Variants of a minibinder against ribonuclease T1

Target, ribonuclease T1: MATIYYEPTGCNCDNKTTYDQSQINSACTQALSLASQKKTLGRDKYPHAYNDYEKFSFSHAQKPYLEFPILESGSYTDDESPGADRVVIGSISSDYSSAVFCAVLTHDGSTKNGFTECQDDTVNTSGKGTYEKKTGGRGTEPGEGRKLLDRIDI

Starting binder: SLSAKDRQYELNDLRRFLQFFQDMQRQLQQQGQQADPAEVAEVAAEIAYLQRATRELEAEDARARRQ

All structures and changes in binding described here are computational predictions, not laboratory measurements.

(1) The first round applies p.Leu14Tyr to helix 1 of the binder. The starting design has no reliable placement on the target, so no contacts can be assigned to Leu14. Predicted affinity is lower with the swap. The variant's placement is also uncertain, leaving the cost of the larger, aromatic side chain unexplained, and the starting sequence remains the working design.

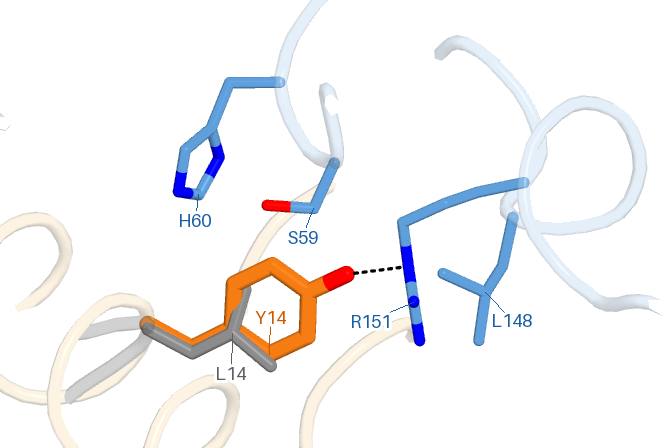
The p.Leu14Tyr swap (old side chain gray, new one orange) with target Ser59, His60, Leu148 and Arg151 (blue), the old binder overlaid on the new pose. Only one of the repeated predictions is pictured each time, with dashes for its possible hydrogen bonds; some don't hold up in repeat predictions, and the text doesn't count them.

(2) Three helix 1 swaps, p.Tyr9Glu, p.Asp13Leu and p.Phe17Val, move a negative charge and remove two aromatic rings. None of the original residues has an established partner. The combination lowers predicted affinity and is dropped. It yields no dependable complex, and the three effects cannot be separated.

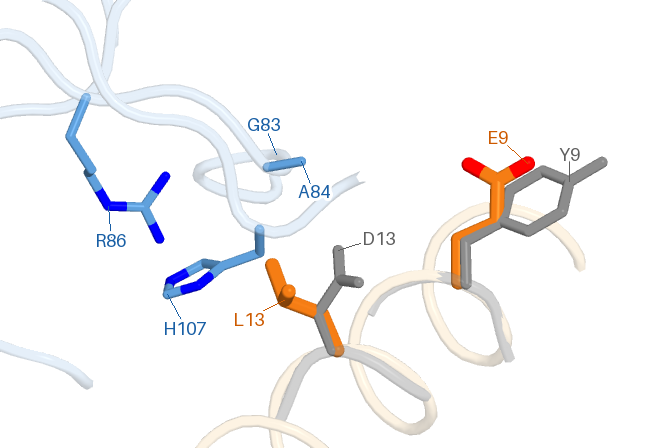
The p.Asp13Leu and p.Tyr9Glu swaps with target Gly83, Ala84, Arg86 and His107, the old binder overlaid on the new pose.

(3) In helix 1, p.Arg16Val replaces a long, positive side chain, whose contacts are undefined, with a short, branched one. The variant has lower predicted affinity than the working design. Its binding mode is unresolved, although valine's poor fit to helices and lack of a hydrogen-bonding side chain are possible causes.

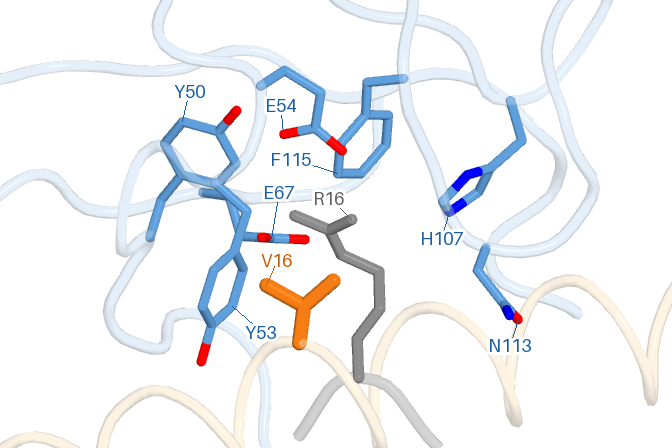
The p.Arg16Val swap with target Tyr53, Glu54, Glu67, Asn113 and Phe115.

(4) The swap p.Asp13Ala strips a carboxylate from helix 1, where its partners cannot be identified. Predicted affinity comes out lower, and the aspartate stays. No trustworthy contacts emerge, but because alanine generally favors helices, the loss may reflect the missing acidic group more than a disturbed fold.

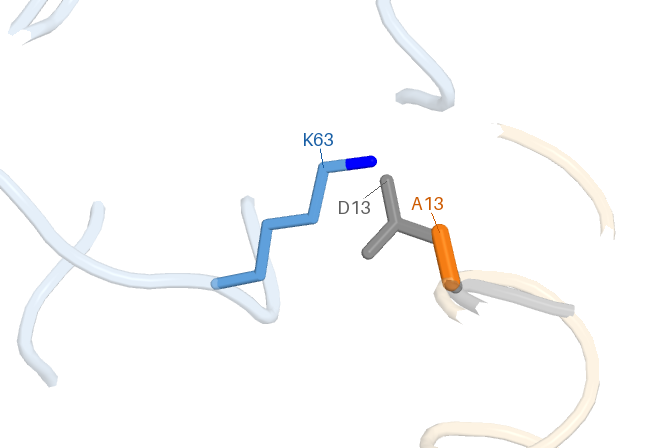
The p.Asp13Ala swap with target Lys63, the old binder overlaid on the new pose.

(5) With p.Glu10Arg, a helix 1 position of unknown contacts changes from negative to positive. The result is lower predicted affinity, so the swap is not kept. The variant has no settled position on the target from which to infer a reason.

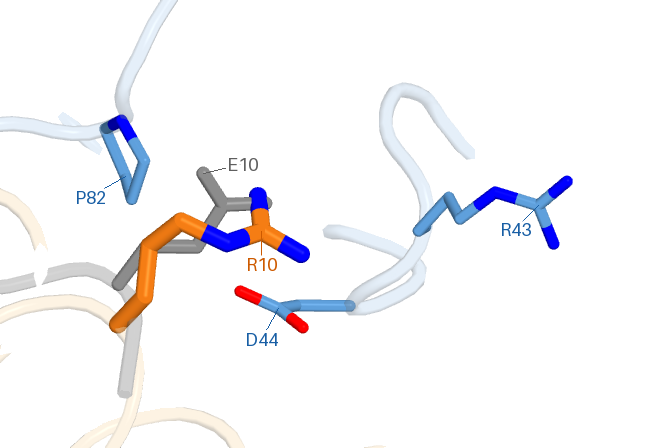
The p.Glu10Arg swap with target Arg43, Asp44 and Pro82.

(6) This round applies p.Leu50Tyr to helix 2, where the leucine has no assignable contacts. Predicted affinity is much higher, and the variant becomes the working design. The binder now takes a well-defined position, with Tyr50 lying against target Asp44 and Lys45 and hydrogen bonding to the Asp44 backbone. A ring tipped with a hydroxyl offers both a flat surface and a directional bond, which probably anchors helix 2 to this target loop.

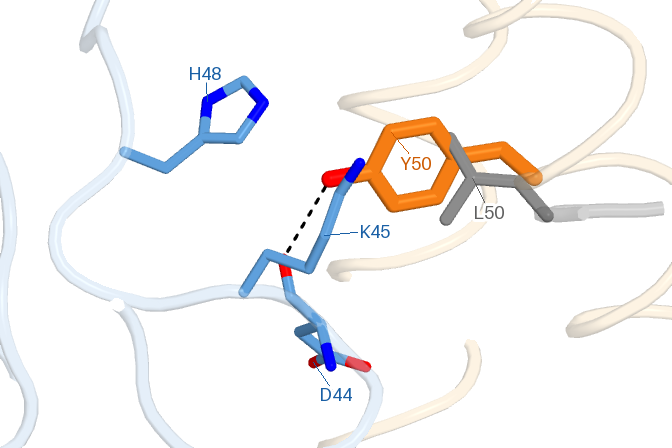
The p.Leu50Tyr swap with target Asp44, Lys45 and His48.

(7) The swap p.Tyr50Trp enlarges the ring that rests on target Asp44 and Lys45 and bonds to the Asp44 backbone. It leaves predicted affinity much lower, and tyrosine is retained. Tryptophan meets the same two residues without the hydrogen bond. Elsewhere, binder Asp6 loses its bond to target Ser81, and binder Arg16 moves its salt bridge from target Glu67 to Glu54. Aromatic bulk alone appears insufficient at position 50.

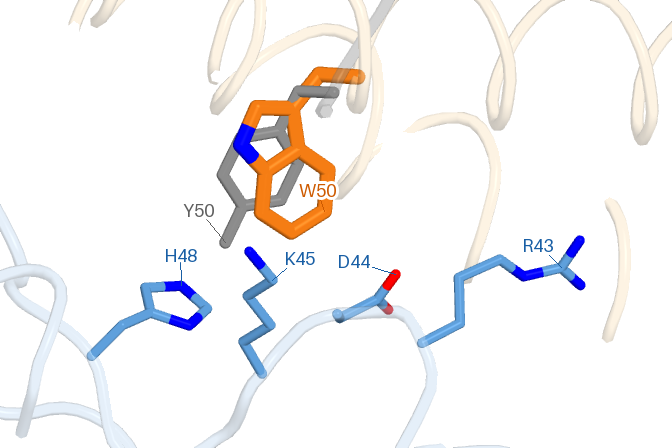
The p.Tyr50Trp swap with target Arg43, Asp44, Lys45 and His48.

(8) The round combines p.Asn12Tyr in helix 1 with p.Glu39Trp and p.Tyr50His in helix 2. Beforehand, Asn12 touches target Asn113, Glu39 touches target Arg151, and Tyr50 holds target Asp44 and Lys45. Predicted affinity is lower, and the set is discarded. In a shifted pose, Tyr12 spans target His107, Lys112 and Asn113, while Trp39 only grazes target Ile154 and His50 scarcely reaches target Asp44 and Lys45. Losing the Tyr50 hydrogen bond is a plausible cause, though not isolated here.

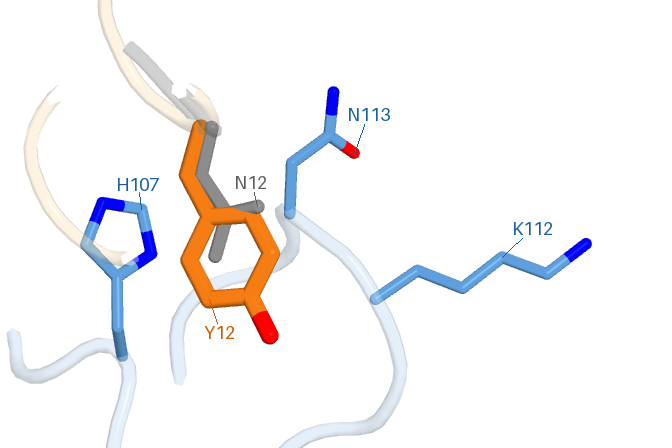
The p.Asn12Tyr swap with target His107, Lys112 and Asn113.

(9) In helix 2, p.Glu46Arg reverses the charge of a residue that forms a salt bridge with target Lys45. Much lower predicted affinity follows, so glutamate stays. The variant can no longer be placed reliably. Exchanging attraction for repulsion at the lysine probably unsettles the same loop that binder Tyr50 holds.

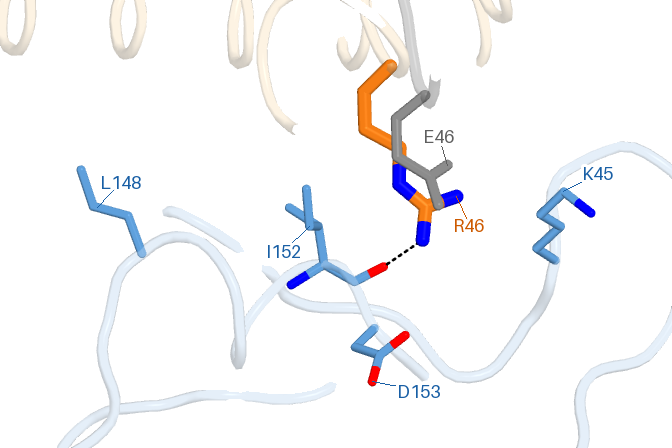
The p.Glu46Arg swap with target Lys45, Leu148, Ile152 and Asp153.

(10) The swap p.Phe17Gln removes a helix 1 ring that sits against target Asp44, Tyr46, His48 and Glu67. Predicted affinity is higher, and Gln17 joins Tyr50 in the working design. Glutamine touches target His48 and hydrogen bonds to it, and an amide may suit this polar, partly acidic patch better than a hydrophobic ring. Binder Arg16 also trades target Glu67 for Glu54 and bonds to the backbone of target Asn113, but it does so in rounds 7 and 8 too, so that rearrangement does not ensure a gain.

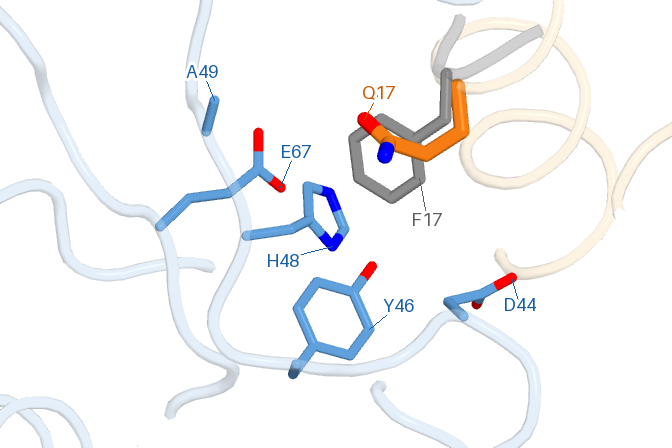
The p.Phe17Gln swap with target Asp44, Tyr46, His48 and Glu67.

(11) With p.Gln27Glu, a helix 1 amide that has no persistent target contact becomes an acid of similar size. The variant's predicted affinity is much lower, and the working design is unchanged. The binder's placement becomes uncertain, and the contacts do not explain so large an effect.

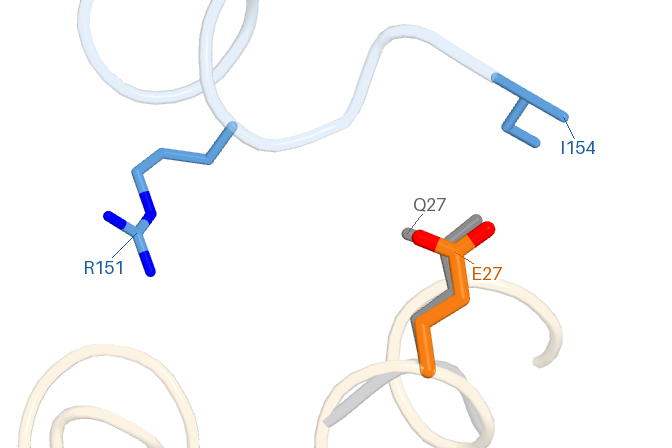
The p.Gln27Glu swap with target Arg151 and Ile154, the variant overlaid on the earlier design's pose.

(12) The swap p.Leu14Met alters a helix 1 residue that now leans on target Arg43 and Asp44. Predicted affinity is much lower, so leucine is kept. No dependable complex is available to inspect. Branched leucine may fit this loop more closely than flexible methionine, a reading consistent with the tyrosine result in round 1.

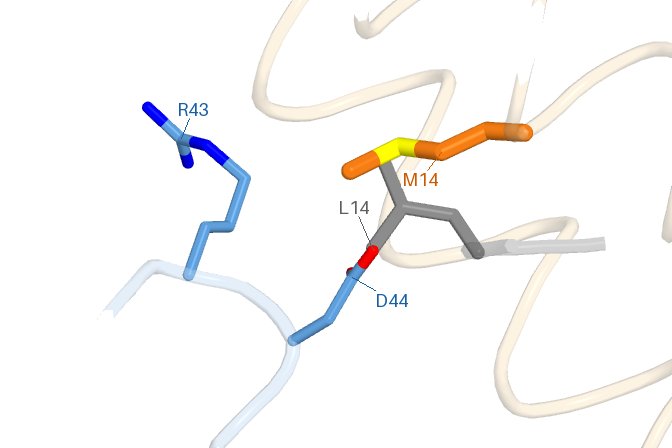
The p.Leu14Met swap with target Arg43 and Asp44.

(13) In helix 2, p.Glu39Ser shortens a side chain that has no stable partner in the current working design. Predicted affinity is essentially unchanged, and the swap is not adopted. Serine only brushes target Arg151 and Ile152, suggesting that this position contributes little in this background.

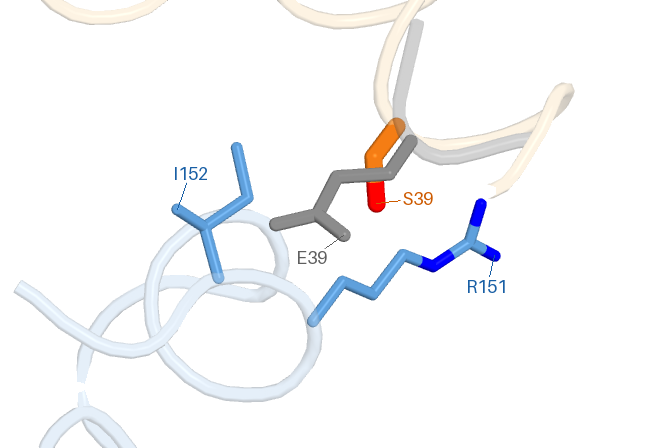
The p.Glu39Ser swap with target Arg151 and Ile152.

(14) This round joins p.Asp6Ser and p.Tyr9Arg in helix 1 with p.Tyr49Asp in helix 2. Asp6 hydrogen bonds to target Ser81, while Tyr9 covers target Gly83, Ala84, His107 and Asp108 and bonds to the last. Tyr49 bonds to the backbone of target Arg43 and rests on target Lys45. Together the swaps lower predicted affinity and are set aside. Ser6 keeps its bond, Arg9 forms a salt bridge with target Asp108, and Asp49 forms one with target Lys45. The new charge pairs may not repay the loss of two rings, though no single swap can be blamed.

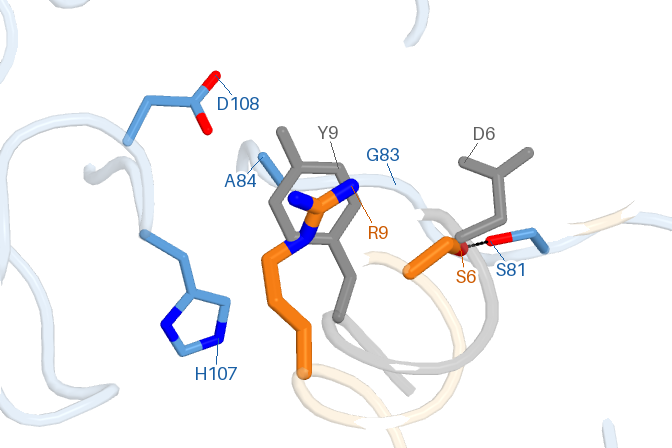
The p.Tyr9Arg and p.Asp6Ser swaps with target Ser81, Gly83, Ala84, His107 and Asp108.

(15) The swaps are p.Ala4Pro and p.Asp23Glu in helix 1 and p.Tyr50Leu in helix 2. Ala4 has no regular partner, Asp23 hydrogen bonds to target Tyr53, and Tyr50 engages target Asp44 and Lys45. Predicted affinity is much lower, and none is carried forward. All three new residues lack lasting target contacts, and binder Gln17 loses its bond to target His48. Round 6 suggests that the return to leucine matters, although the lost Tyr53 bond and a proline within a helix could also contribute.

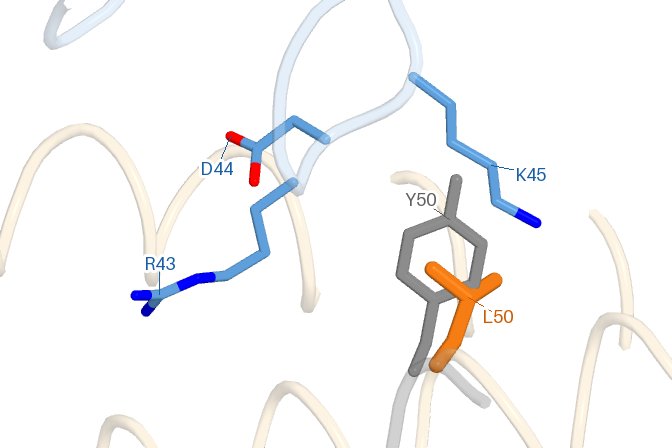
The p.Tyr50Leu swap with target Arg43, Asp44 and Lys45.

(16) Here p.Tyr9Arg and p.Asp13Val accompany p.Leu57Gln. Tyr9 lies across target Gly83, Ala84, His107 and Asp108, whereas Leu57, in helix 2, just reaches target Arg43. Asp13 hydrogen bonds to target Tyr46 and His107 and forms a salt bridge with target Arg86, despite the target's nearby Asp44 and Glu67. The set gives much lower predicted affinity and is rejected. Its binding mode is undefined. Removal of the Asp13 polar network is a likely contributor, in keeping with round 4, but the other swaps may share responsibility.

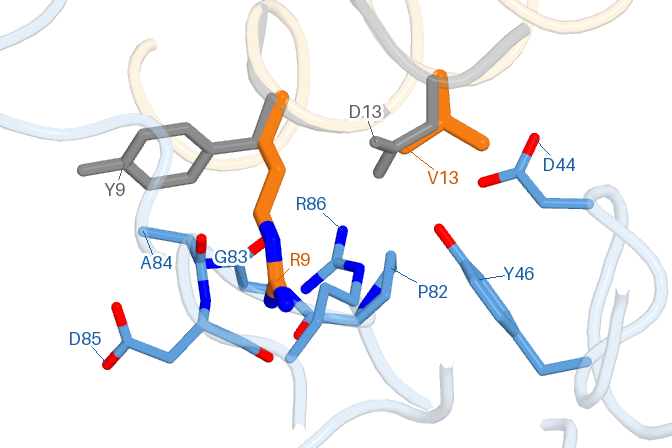
The p.Asp13Val and p.Tyr9Arg swaps with target Asp44, Tyr46, Gly83, Ala84 and Arg86, the variant overlaid on the earlier design's pose.

(17) Helix 1 receives p.Glu10Arg, p.Asn12Tyr and p.Gln27Glu. Glu10 forms a salt bridge with target Arg43 and touches target Pro82, Asn12 meets target His107 and Asn113, and Gln27 has no consistent partner. Predicted affinity is higher, and all three enter the working design. Arg10, although near the like charge of target Arg43, forms a salt bridge with target Asp79 and hydrogen bonds to the backbones of target Asp79 and Glu80. Tyr12 adds contact with target Lys112, and Glu27 rests against target Ile154. Binder Glu60 now pairs with target Arg43, while binder Gln17 loses its bond to target His48. Wider engagement of the target's loops may explain the gain. Each swap appears earlier in a variant of lower predicted affinity (rounds 5, 8 and 11), so their value seems to depend on the surrounding sequence.

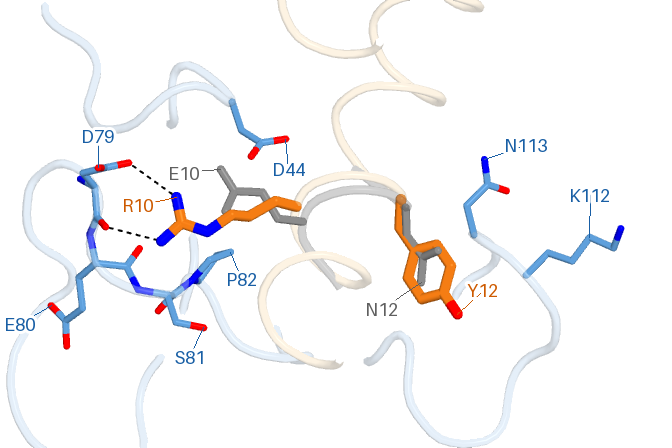
The p.Glu10Arg and p.Asn12Tyr swaps with target Asp79, Glu80, Pro82, Lys112 and Asn113.

(18) The round combines p.Tyr9Gln, p.Glu46Gln and p.Tyr50His. Tyr9 contacts target Gly83, Ala84 and His107 and bonds to target Asp108. Glu46 pairs with target Lys45, and Tyr50 lies on that lysine while bonding to the backbone of target Asp44. Predicted affinity is much lower, and the working design stands. The variant has no credible placement, possibly because contacts on both helices weaken at once.

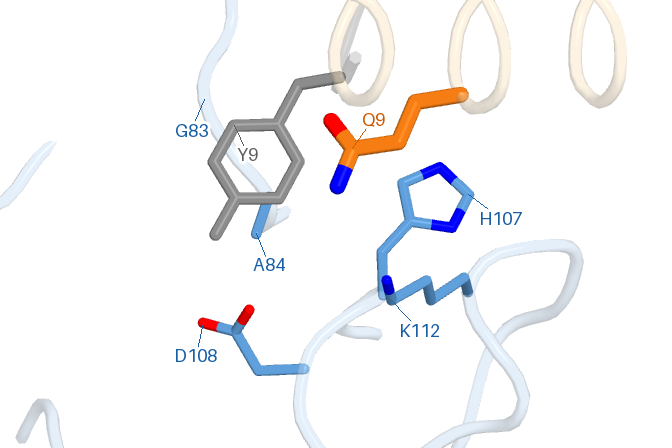
The p.Tyr9Gln swap with target Gly83, Ala84, His107 and Asp108.

The best-ranked design is that of round 17, with much higher predicted affinity than the start and a confidently modelled interface. It carries p.Glu10Arg, p.Asn12Tyr, p.Phe17Gln, p.Gln27Glu and p.Leu50Tyr.

Final binder: SLSAKDRQYRLYDLRRQLQFFQDMQRELQQQGQQADPAEVAEVAAEIAYYQRATRELEAEDARARRQ

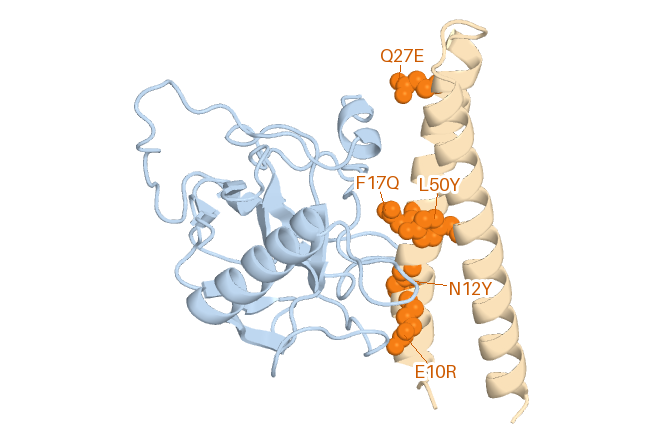
The whole final complex, with the target pale blue, the binder pale orange and side chains that differ from the start as orange spheres.

The predictions favor a binder that holds the target's Arg43 to Lys45 loop from both helices. On helix 2, the clearest preferences are tyrosine at position 50, for its ring and its hydrogen bond to the target backbone, and an acid at 46 facing target Lys45. Binder Tyr49 and Glu60 add contacts with this loop, though neither is tested alone. On helix 1, the predictions favor leucine at 14 against target Asp44, aspartate at 13 among target Tyr46, Arg86 and His107, arginine at 16 reaching target Glu54 and Asn113, and glutamine over phenylalanine at 17 beside target His48.

Support for binder Tyr9 comes only from combined swaps, and Arg10, Tyr12 and Glu27 are favored as a set. Binder Phe20, Phe21 and Met24 provide hydrophobic cover for target Leu148 and Ile152 but are never varied, while position 39 tolerates serine in the background tested. The predictions argue against leucine or tryptophan at 50, and probably histidine, as well as arginine at 46, methionine or tyrosine at 14, and small nonpolar residues at 13 or 16. They also disfavor introducing Arg10 or Glu27 alone in the backgrounds tried.